# A nanobody against a stress-response A/B barrel protein

The surface this nanobody covers runs along a helix, through a short loop and onto a beta strand of a stress-response A/B barrel domain-containing protein from the Terrabacteria group. It offers charged side chains, small nonpolar ones and exposed backbone.

Target sequence: MLRHVVMFGWKPEVPAEKVREIEDAFRALPARIPQVAAFEWGTDVSVQGFSRGFTHCFVVSFASEADRDGYQAHPDHQAFIALSRPNVAQLLTFDYFTTT

Starting nanobody: QVQLVESGGGLVQPGGSLRLSCVASGFTGNAELENWFRQAPGKEREFVAGVDVERGITYYADSVKGRFTVSRDDAKNTVYLQMNSLKPEDTGVYYCKRILPPNNLFLWGQGTQVTVSS

This is the structural model for those sequences.
């Protein structure tokens, strides 16, 4: 499995309803794009204070790099970027293969 | 051993209707993302319709909007696809794809054939 981890921190002026719109749009990607093999997400509930302003984490999993590349090239993914990017203060992505 | 089983496919004339069902067995919770895809011979699998249960949002491909309706029966752990005004281009194998707890994996059904021809 290839894990594609995406974390967001939003600009201070972004209202909660815009954040919900982005959440809905992100959840639509694994639903509509057949290459997605697994999906989970959540908001930060950590207590140690090391979240660095990130509030949202999405984990999208693929059977291969080709499937991830197809996901990222999909028109719905491009539309998501256009919706989300103006609202993001910081973005982290981290891709890894599961060991077993 | 969770399985998704589609049913309700068949041969129908243009303009006809079919209702597809997708039943999850071996699973006792509610799925949150429930989707229908289809694949015509020689083509890639394409999105048809789906529902985000947690958010109360339904989605339709442009090619089926107004003709197809997705619905669900939580008590039976079943998702339906009502297909009206069927056209020859709707012909293909229809698959359900559902994310199921606790593993957050998408599962695919085996598919059910829909054939729209005179």
């Amino acid at each position: 499995m290839l894990r594609h981890v995406v974390m967001f921190g939003w600009k201070p002026e972004v209202p909660a309803e815009k954040v919900r719109e982005i959440e809905d749009a992100f959840r639509a990607l694994p639903a509509r794009i057949p290459q997605v093999a697994a999906f989970e997400w959540g908001t930060d509930v950590s207590v140690q204070g090391f979240s660095r302003g990130f509030t949202h984490c999405f984990v999208v999993s693929f059977a291969s790099e080709a499937d991830r590349d197809g996901y990222q090239a999909h028109p719905d993914h491009q539309a998501f970027i256009a919706l989300s990017r103006p609202n993001v203060a910081q973005l982290l992505t981290f891709d890894y293969f599961t060991t077993t | 051993q969770v399985q998704l089983v589609e049913s309700g496919g068949g041969l129908v004339q243009p303009g006809g209707s079919l209702r597809l069902s997708c039943v999850a067995s071996g699973f006792t919770g509610n799925a949150e993302l429930e989707n229908w895809f289809r694949q015509a011979p020689g083509k890639e699998r394409e999105f048809v319709a789906g529902v985000d249960v947690e958010r109360g949002i339904t989605y339709y491909a442009d090619s089926v909007k107004g003709r197809f309706t997705v619905s669900r029966d939580d008590a039976k752990n079943t998702v339906y696809l009502q297909m009206n005004s069927l056209k020859p281009e709707d012909t293909g194998v229809y698959y359900c794809k559902r994310i199921l707890p606790p593993n957050n994996l998408f599962l695919w059904g085996q598919g059910t054939q829909v054939t729209v021809s005179s």

Residues are numbered sequentially along each chain, without an antibody numbering scheme. All structures and outcomes here are computed rather than measured, with each effect coming from a comparison of predicted interfaces.

At the start, the binder's CDR2 faces the charged part of the target helix, around E23, D24 and R27. CDR3 lies along the target's loop and strand, from P30 to E40, while binder framework residues F37, F47 and W108 cover target R32 and P34. Every edit is to the binder, and each variant is compared with the current lead, initially the starting design.

## N35A + D52S

Is N35A + D52S expected to be favourable or unfavourable for binding?

Prediction: Strongly unfavourable. In the lead, N35 in CDR1 rests against target A31, and D52 in CDR2 forms a salt bridge with target R27. Alanine shortens the first side chain and serine removes the charge of the second. The variant has no reliable modelled placement, and either loss could be responsible.

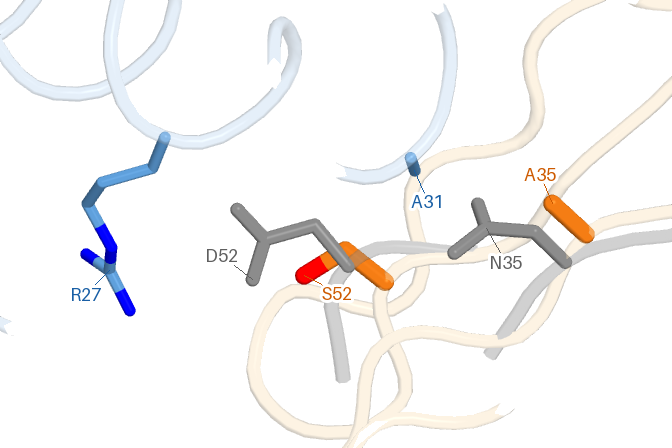
N35A + D52S near target R27 and A31, with old side chains in gray, new ones in orange and target residues in blue. These views use one predicted model apiece and draw its polar contacts as dashes; some don't hold up in repeat predictions, and the text doesn't count them.

## N30S + A31S + E32I + N104S

Is it correct to expect N30S + A31S + E32I + N104S to outperform the current lead?

Prediction: Yes, it outperforms the lead. Binder positions 30 and 31 in CDR1 make no lasting target contact before or after. E32I gives up a salt bridge with target R27 and leaves only a glancing touch. In CDR3, S104 keeps the backbone hydrogen bond to target F39 but no longer leans on E40. Elsewhere, binder F47 gains contact with target A31, while binder L33 loosens from target F39.

The contacts do not explain the gain, though they suggest that E32's salt bridge is dispensable. All four edits carry forward.

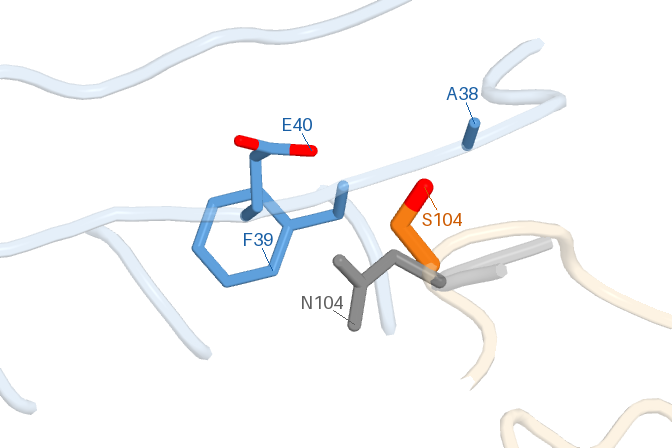
N104S beside target A38, F39 and E40.

## I57L + K97L + L105Y + F106L

Does I57L + K97L + L105Y + F106L make the modelled binder stickier?

Prediction: No, far less sticky, with no dependable pose. The lead's K97, in CDR3, donates hydrogen bonds to the backbone of target I33, P34 and V36, which a leucine side chain cannot do. F106L removes the ring lying against target P30, V36 and A37. I57L reshapes a contact with target D24, and L105Y enlarges a peripheral residue. Losing the lysine and the ring is a plausible cause, but neither is isolated.

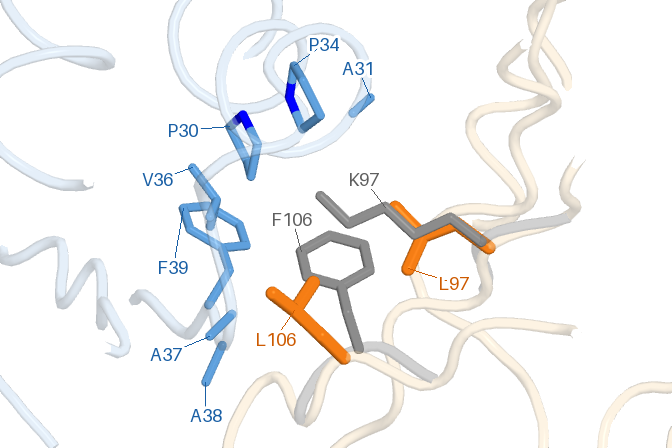
F106L + K97L laid onto the lead's pose, near target P30, P34, V36 and A37.

## R55I + Y59W + I99F + F106Q

Is R55I + Y59W + I99F + F106Q predicted to bind worse?

Prediction: Yes, worse. R55 in CDR2 forms salt bridges with target E23 and D24 and lies against R20, R27 and W41, whereas isoleucine only grazes D24 and R27. Q106 keeps the backbone bond to target A37 but loses the ring's contacts with P30 and V36.

The new aromatics do add contact: W59 spreads from target A28 to R27 and A31, and F99 reaches target P30, V36, A38 and F39. Apparently this does not repay what is lost.

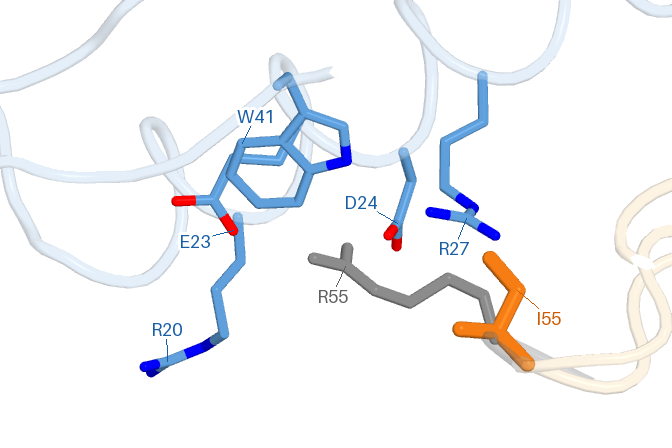
R55I among target R20, E23, D24, R27 and W41.

## E54D

Should E54D help or hinder predicted binding?

Prediction: Neither; it looks neutral. This CDR2 residue forms a salt bridge with target R27 as either glutamate or aspartate. The arginine's long, flexible side chain can probably accommodate the shorter acid. The lead keeps E54.

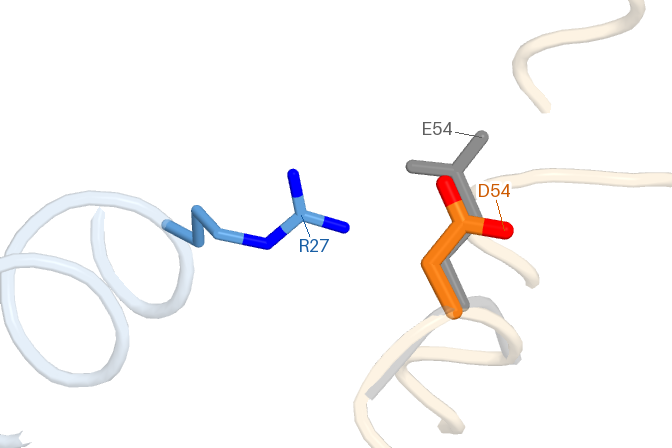
E54D next to target R27.

## E54M + R55Q

Would E54M + R55Q be expected to beat the current lead?

Prediction: No, it falls far short and cannot be placed with confidence. Methionine cannot keep E54's salt bridge to target R27, nor glutamine those of R55 to target E23 and D24. Both replacements are fairly long, which suggests that reach without charge is not enough here.

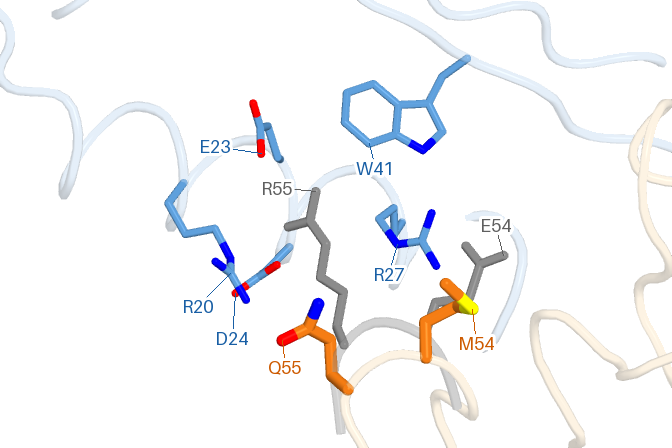
R55Q + E54M laid onto the lead's pose, near target E23, D24, R27 and W41.

## E34D + R55Y + I99L + S104G

Is the binder predicted to be stickier with E34D + R55Y + I99L + S104G?

Prediction: No, much less sticky. Y55 lies against target R27 but loses the salt bridges to E23 and D24. The other contacts change little: position 34 in CDR1 stays off the target, L99 brushes target F39 as I99 did, and G104 retains the backbone bond to F39. The lost charge is the most visible suspect, although glycine may also loosen CDR3.

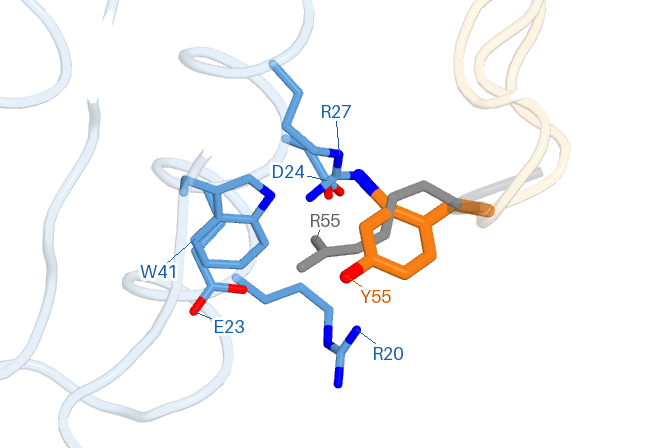
R55Y among target R20, E23, D24, R27 and W41.

## D52G + E54I + R55N + L105R

Does D52G + E54I + R55N + L105R weaken predicted binding?

Prediction: Yes, greatly, and no trustworthy pose emerges. The CDR2 edits remove both acids that pair with target R27 and the base that pairs with E23 and D24. L105R adds a charge where leucine skimmed target M1, A37 and A38. Erasing the charge match with the helix probably matters most.

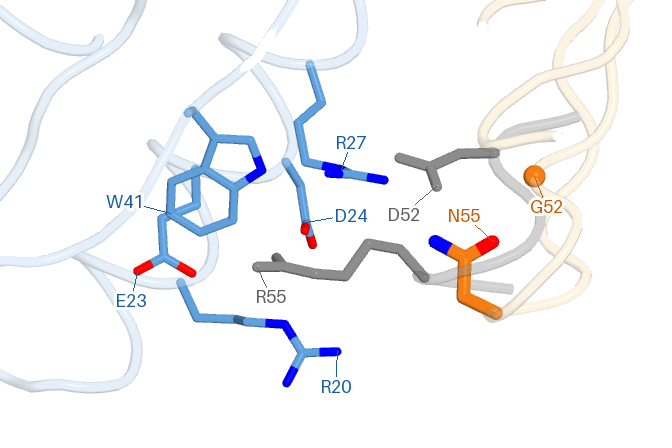
R55N + D52G laid onto the lead's pose, near target E23, D24 and R27.

## N35A + E54V + Y59R + K97R

Is N35A + E54V + Y59R + K97R favourable or unfavourable in the model?

Prediction: Very unfavourable, with the binder's position left uncertain. N35A trims the contact with target A31, and E54V removes a salt bridge to R27. Y59R replaces the ring on target A28 with a positive charge close to the target's arginines. K97R keeps its charge, but the broader tip may fit the target loop's backbone poorly. These effects cannot be separated.

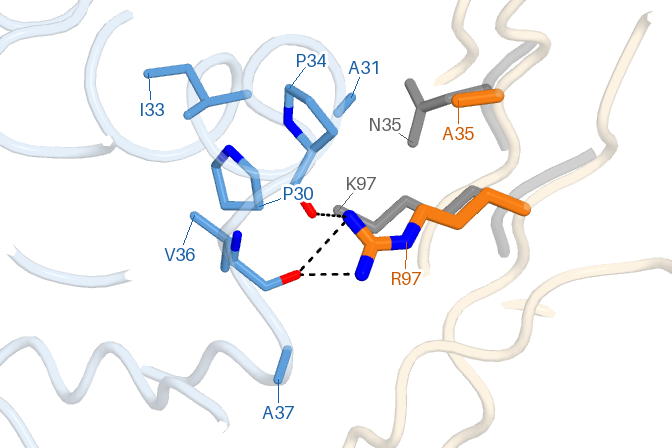
K97R + N35A near target A31, I33, P34 and V36.

## L33E + E54Q + I57V + Y59L

Is it fair to expect L33E + E54Q + I57V + Y59L to outdo the current lead?

Prediction: No, it does far worse and finds no convincing pose. L33E puts an acid in CDR1 where leucine lightly touched target R27 and F39. E54Q neutralises a partner of R27, while I57V and Y59L shrink the side chains covering target D24 and A28. Several modest losses along the helix may add up.

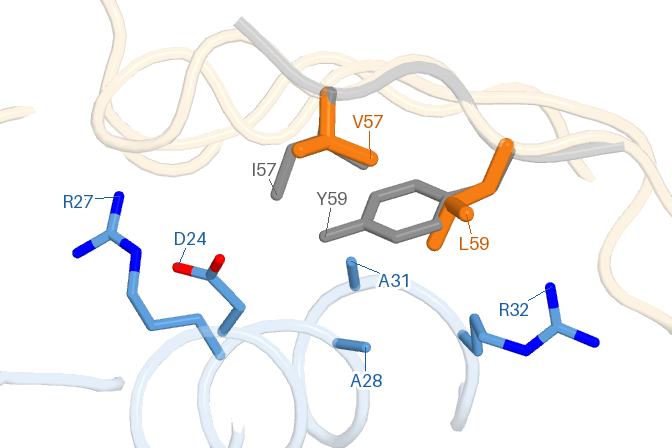
Y59L + I57V laid onto the lead's pose, near target D24, R27 and A28.

## Y59N + S104Y

Does Y59N + S104Y give a stickier binder in the prediction?

Prediction: No, a far less sticky one, without a reliable placement. Asparagine offers target A28 much less nonpolar surface than Y59 does. Position 104 bonds to target F39 through its backbone, which tyrosine could in principle preserve, but the large ring may crowd the strand. Either edit could account for the drop.

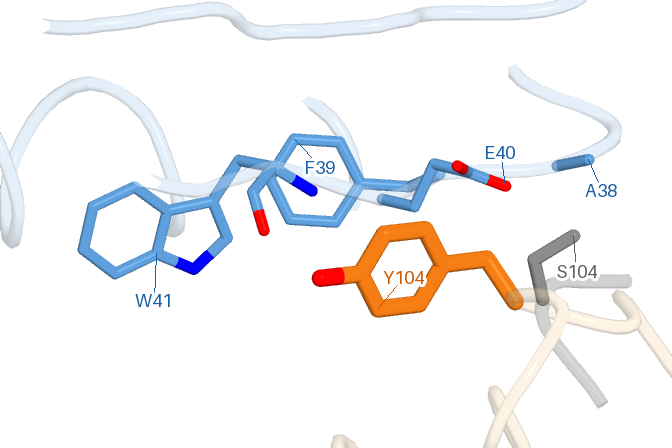
S104Y laid onto the lead's pose, beside target A38, F39, E40 and W41.

## R55I + K97T + I99F + S104Q

Is R55I + K97T + I99F + S104Q expected to bind more weakly?

Prediction: Yes, far more weakly, and the pose is uncertain. R55I removes the salt bridges to target E23 and D24, and threonine is probably too short to replace K97 at the target loop. I99F and S104Q add bulk near target F39. The earlier variant containing R55I and I99F suffered less, which points toward K97T or S104Q, though its other edits differed too.

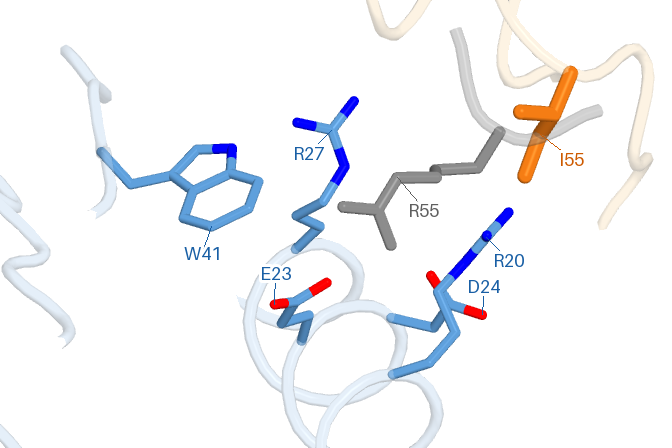
R55I laid onto the lead's pose, among target R20, E23, D24, R27 and W41.

## R55S + I99M + S104T + F106L

Does the prediction count R55S + I99M + S104T + F106L as favourable or unfavourable?

Prediction: Heavily unfavourable, with no dependable arrangement on the target. S55 has neither the charge nor the reach for target E23 and D24, and L106 lacks the flat ring that covered target P30 and V36. I99M and S104T are milder changes beside target F39. Weakening the contacts with helix and strand together is a likely explanation.

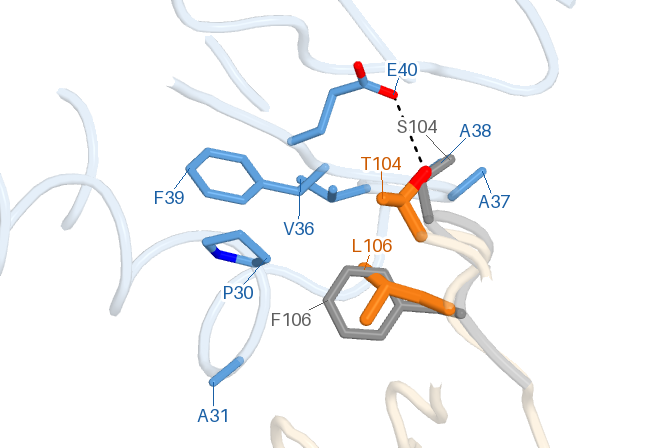
F106L + S104T near target P30, V36, A37 and F39.

## N103T

Is it correct to expect N103T to improve on the current lead?

Prediction: Yes, it does better. Neither asparagine nor threonine at this CDR3 position holds a contact with the target, and the only change elsewhere is that binder R55 no longer rests against target R20. The contacts do not explain the gain. Threonine's branched side chain may steady the loop beside S104, but that is conjecture. N103T carries forward.

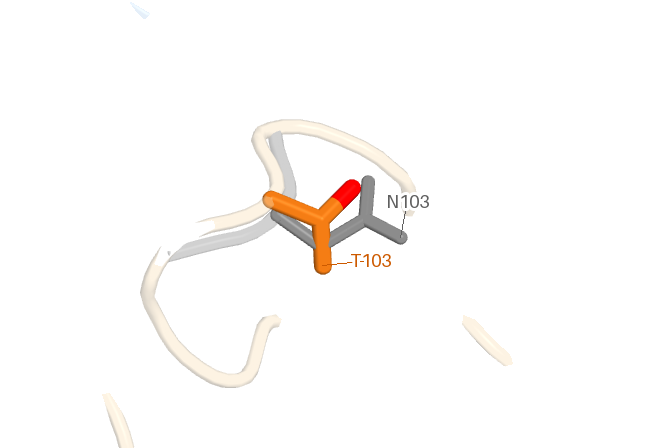
N103T, with no target residue close enough to be drawn.

## L33Q + I57Q

Should L33Q + I57Q make the binder stickier in the model?

Prediction: No, much less sticky, and it cannot be positioned reliably. The lead's L33 lightly touches target R27, P30, A31 and F39, while I57 rests against target D24. Glutamine makes both positions polar, so their nonpolar character may matter for covering the target or supporting the binder's own loops.

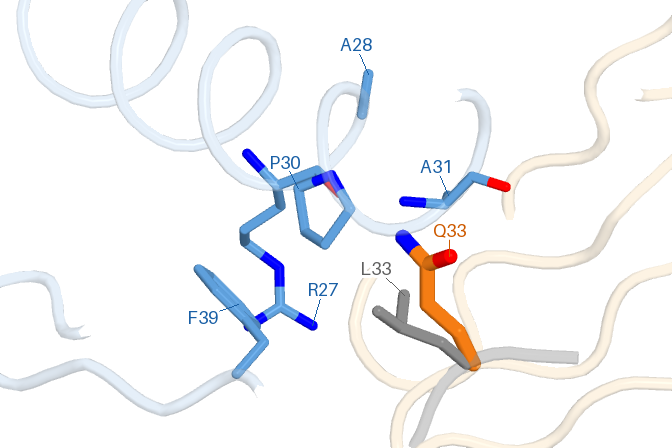
L33Q laid onto the lead's pose, near target R27, P30, A31 and F39.

## E54D

With T103 now in the lead, is E54D predicted to bind worse?

Prediction: No, about equally. Aspartate again preserves the salt bridge to target R27, supporting the idea that the charge matters more than the exact length. E54 stays.

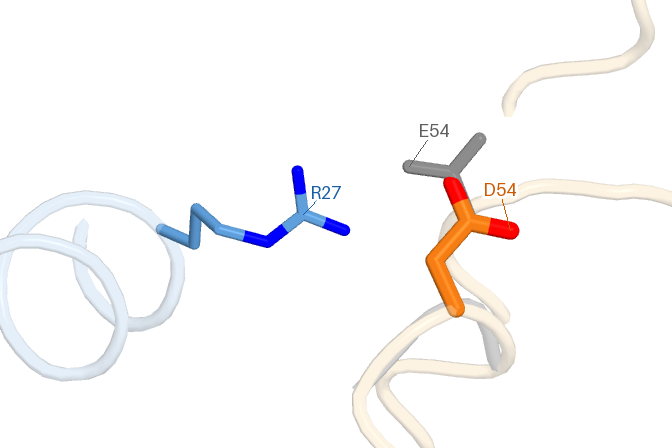
E54D beside target R27.

## L105W

Is L105W favourable or unfavourable for modelled binding?

Prediction: Unfavourable. Leucine at this CDR3 position skims target M1, A37 and A38, whereas tryptophan settles against M1 alone. Meanwhile, a hydrogen bond from binder K97 moves from the backbone of target P34 to that of P30. The bulky ring may nudge CDR3 out of its best fit, though the contacts leave the cause unclear.

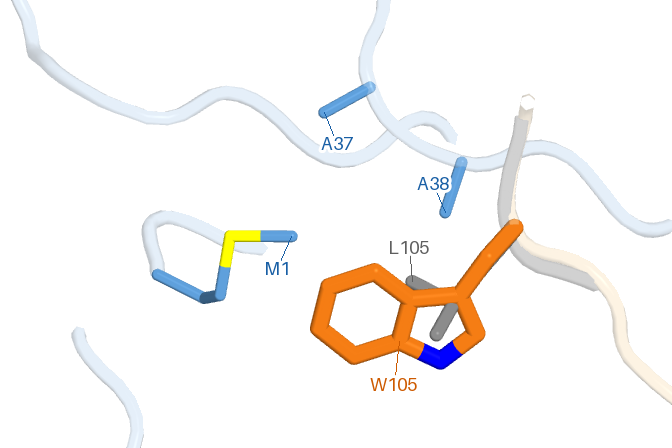
L105W near target M1, A37 and A38.

## E34D + I99L

Can E34D + I99L be expected to outperform the current lead?

Prediction: Yes, it outperforms the lead. D34, like E34, has no lasting target contact, but L99 sits firmly against target F39, which I99 only grazed. Binder F106 extends onto target A38 and F39, and K97 gains a hydrogen bond to the backbone of target P30, while S104 loses one to target E40.

Leucine's different branching may let CDR3 seat more closely, though E34D could contribute indirectly. Both edits also appeared in the much poorer variant with R55Y and S104G, which suggests that those companions caused that drop. E34D and I99L are kept.

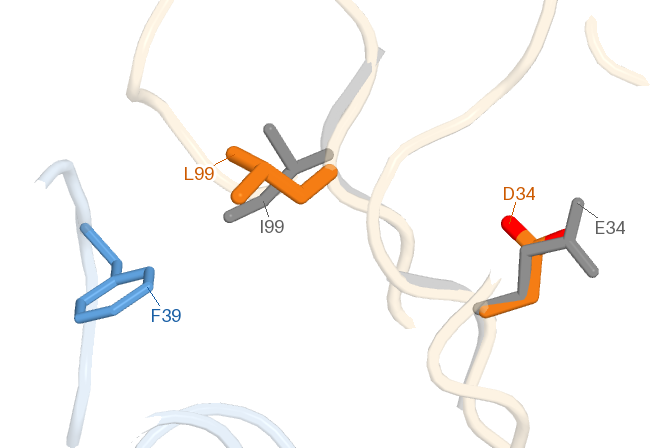
I99L + E34D, with target F39.

## The resulting design

The best design overall carries N30S + A31S + E32I + E34D + I99L + N103T + N104S. It is predicted to bind far better than the start, with a confidently modelled interface.

Final sequence: QVQLVESGGGLVQPGGSLRLSCVASGFTGSSILDNWFRQAPGKEREFVAGVDVERGITYYADSVKGRFTVSRDDAKNTVYLQMNSLKPEDTGVYYCKRLLPPTSLFLWGQGTQVTVSS

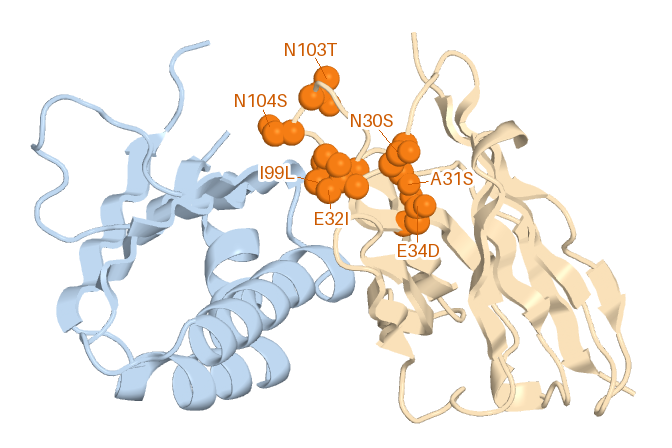
The whole final complex, with the target in pale blue, the binder in pale orange and side chains that differ from the start as orange spheres.

## What this target wants from a binder

Along the helix, the predictions favour matched charges: acids at binder 52 and 54 for target R27, with either glutamate or aspartate at 54, and arginine at 55 for target E23 and D24. Every variant replacing R55 fares worse, despite that residue's closeness to target R20 and R27. Binder I57, Y59 and N35 cover target D24, A28 and A31.

At the loop and strand, they favour lysine at binder 97 for hydrogen bonds to the target backbone, leucine at 99 against target F39, and phenylalanine at 106 across target P30 and V36 to F39. The backbones of binder 104 and 106 pair with target F39 and A37, and serine suits 104. Threonine is favoured at 103 without touching the target. The framework aromatics F37, F47 and W108 cover target A31 to P34, but are never varied.

The predictions argue against neutralising the CDR2 charges, replacing K97 or F106, making binder 33 and 57 polar, and placing tryptophan at 105. Only the last of these is tested alone, so the others remain inferences from combined edits.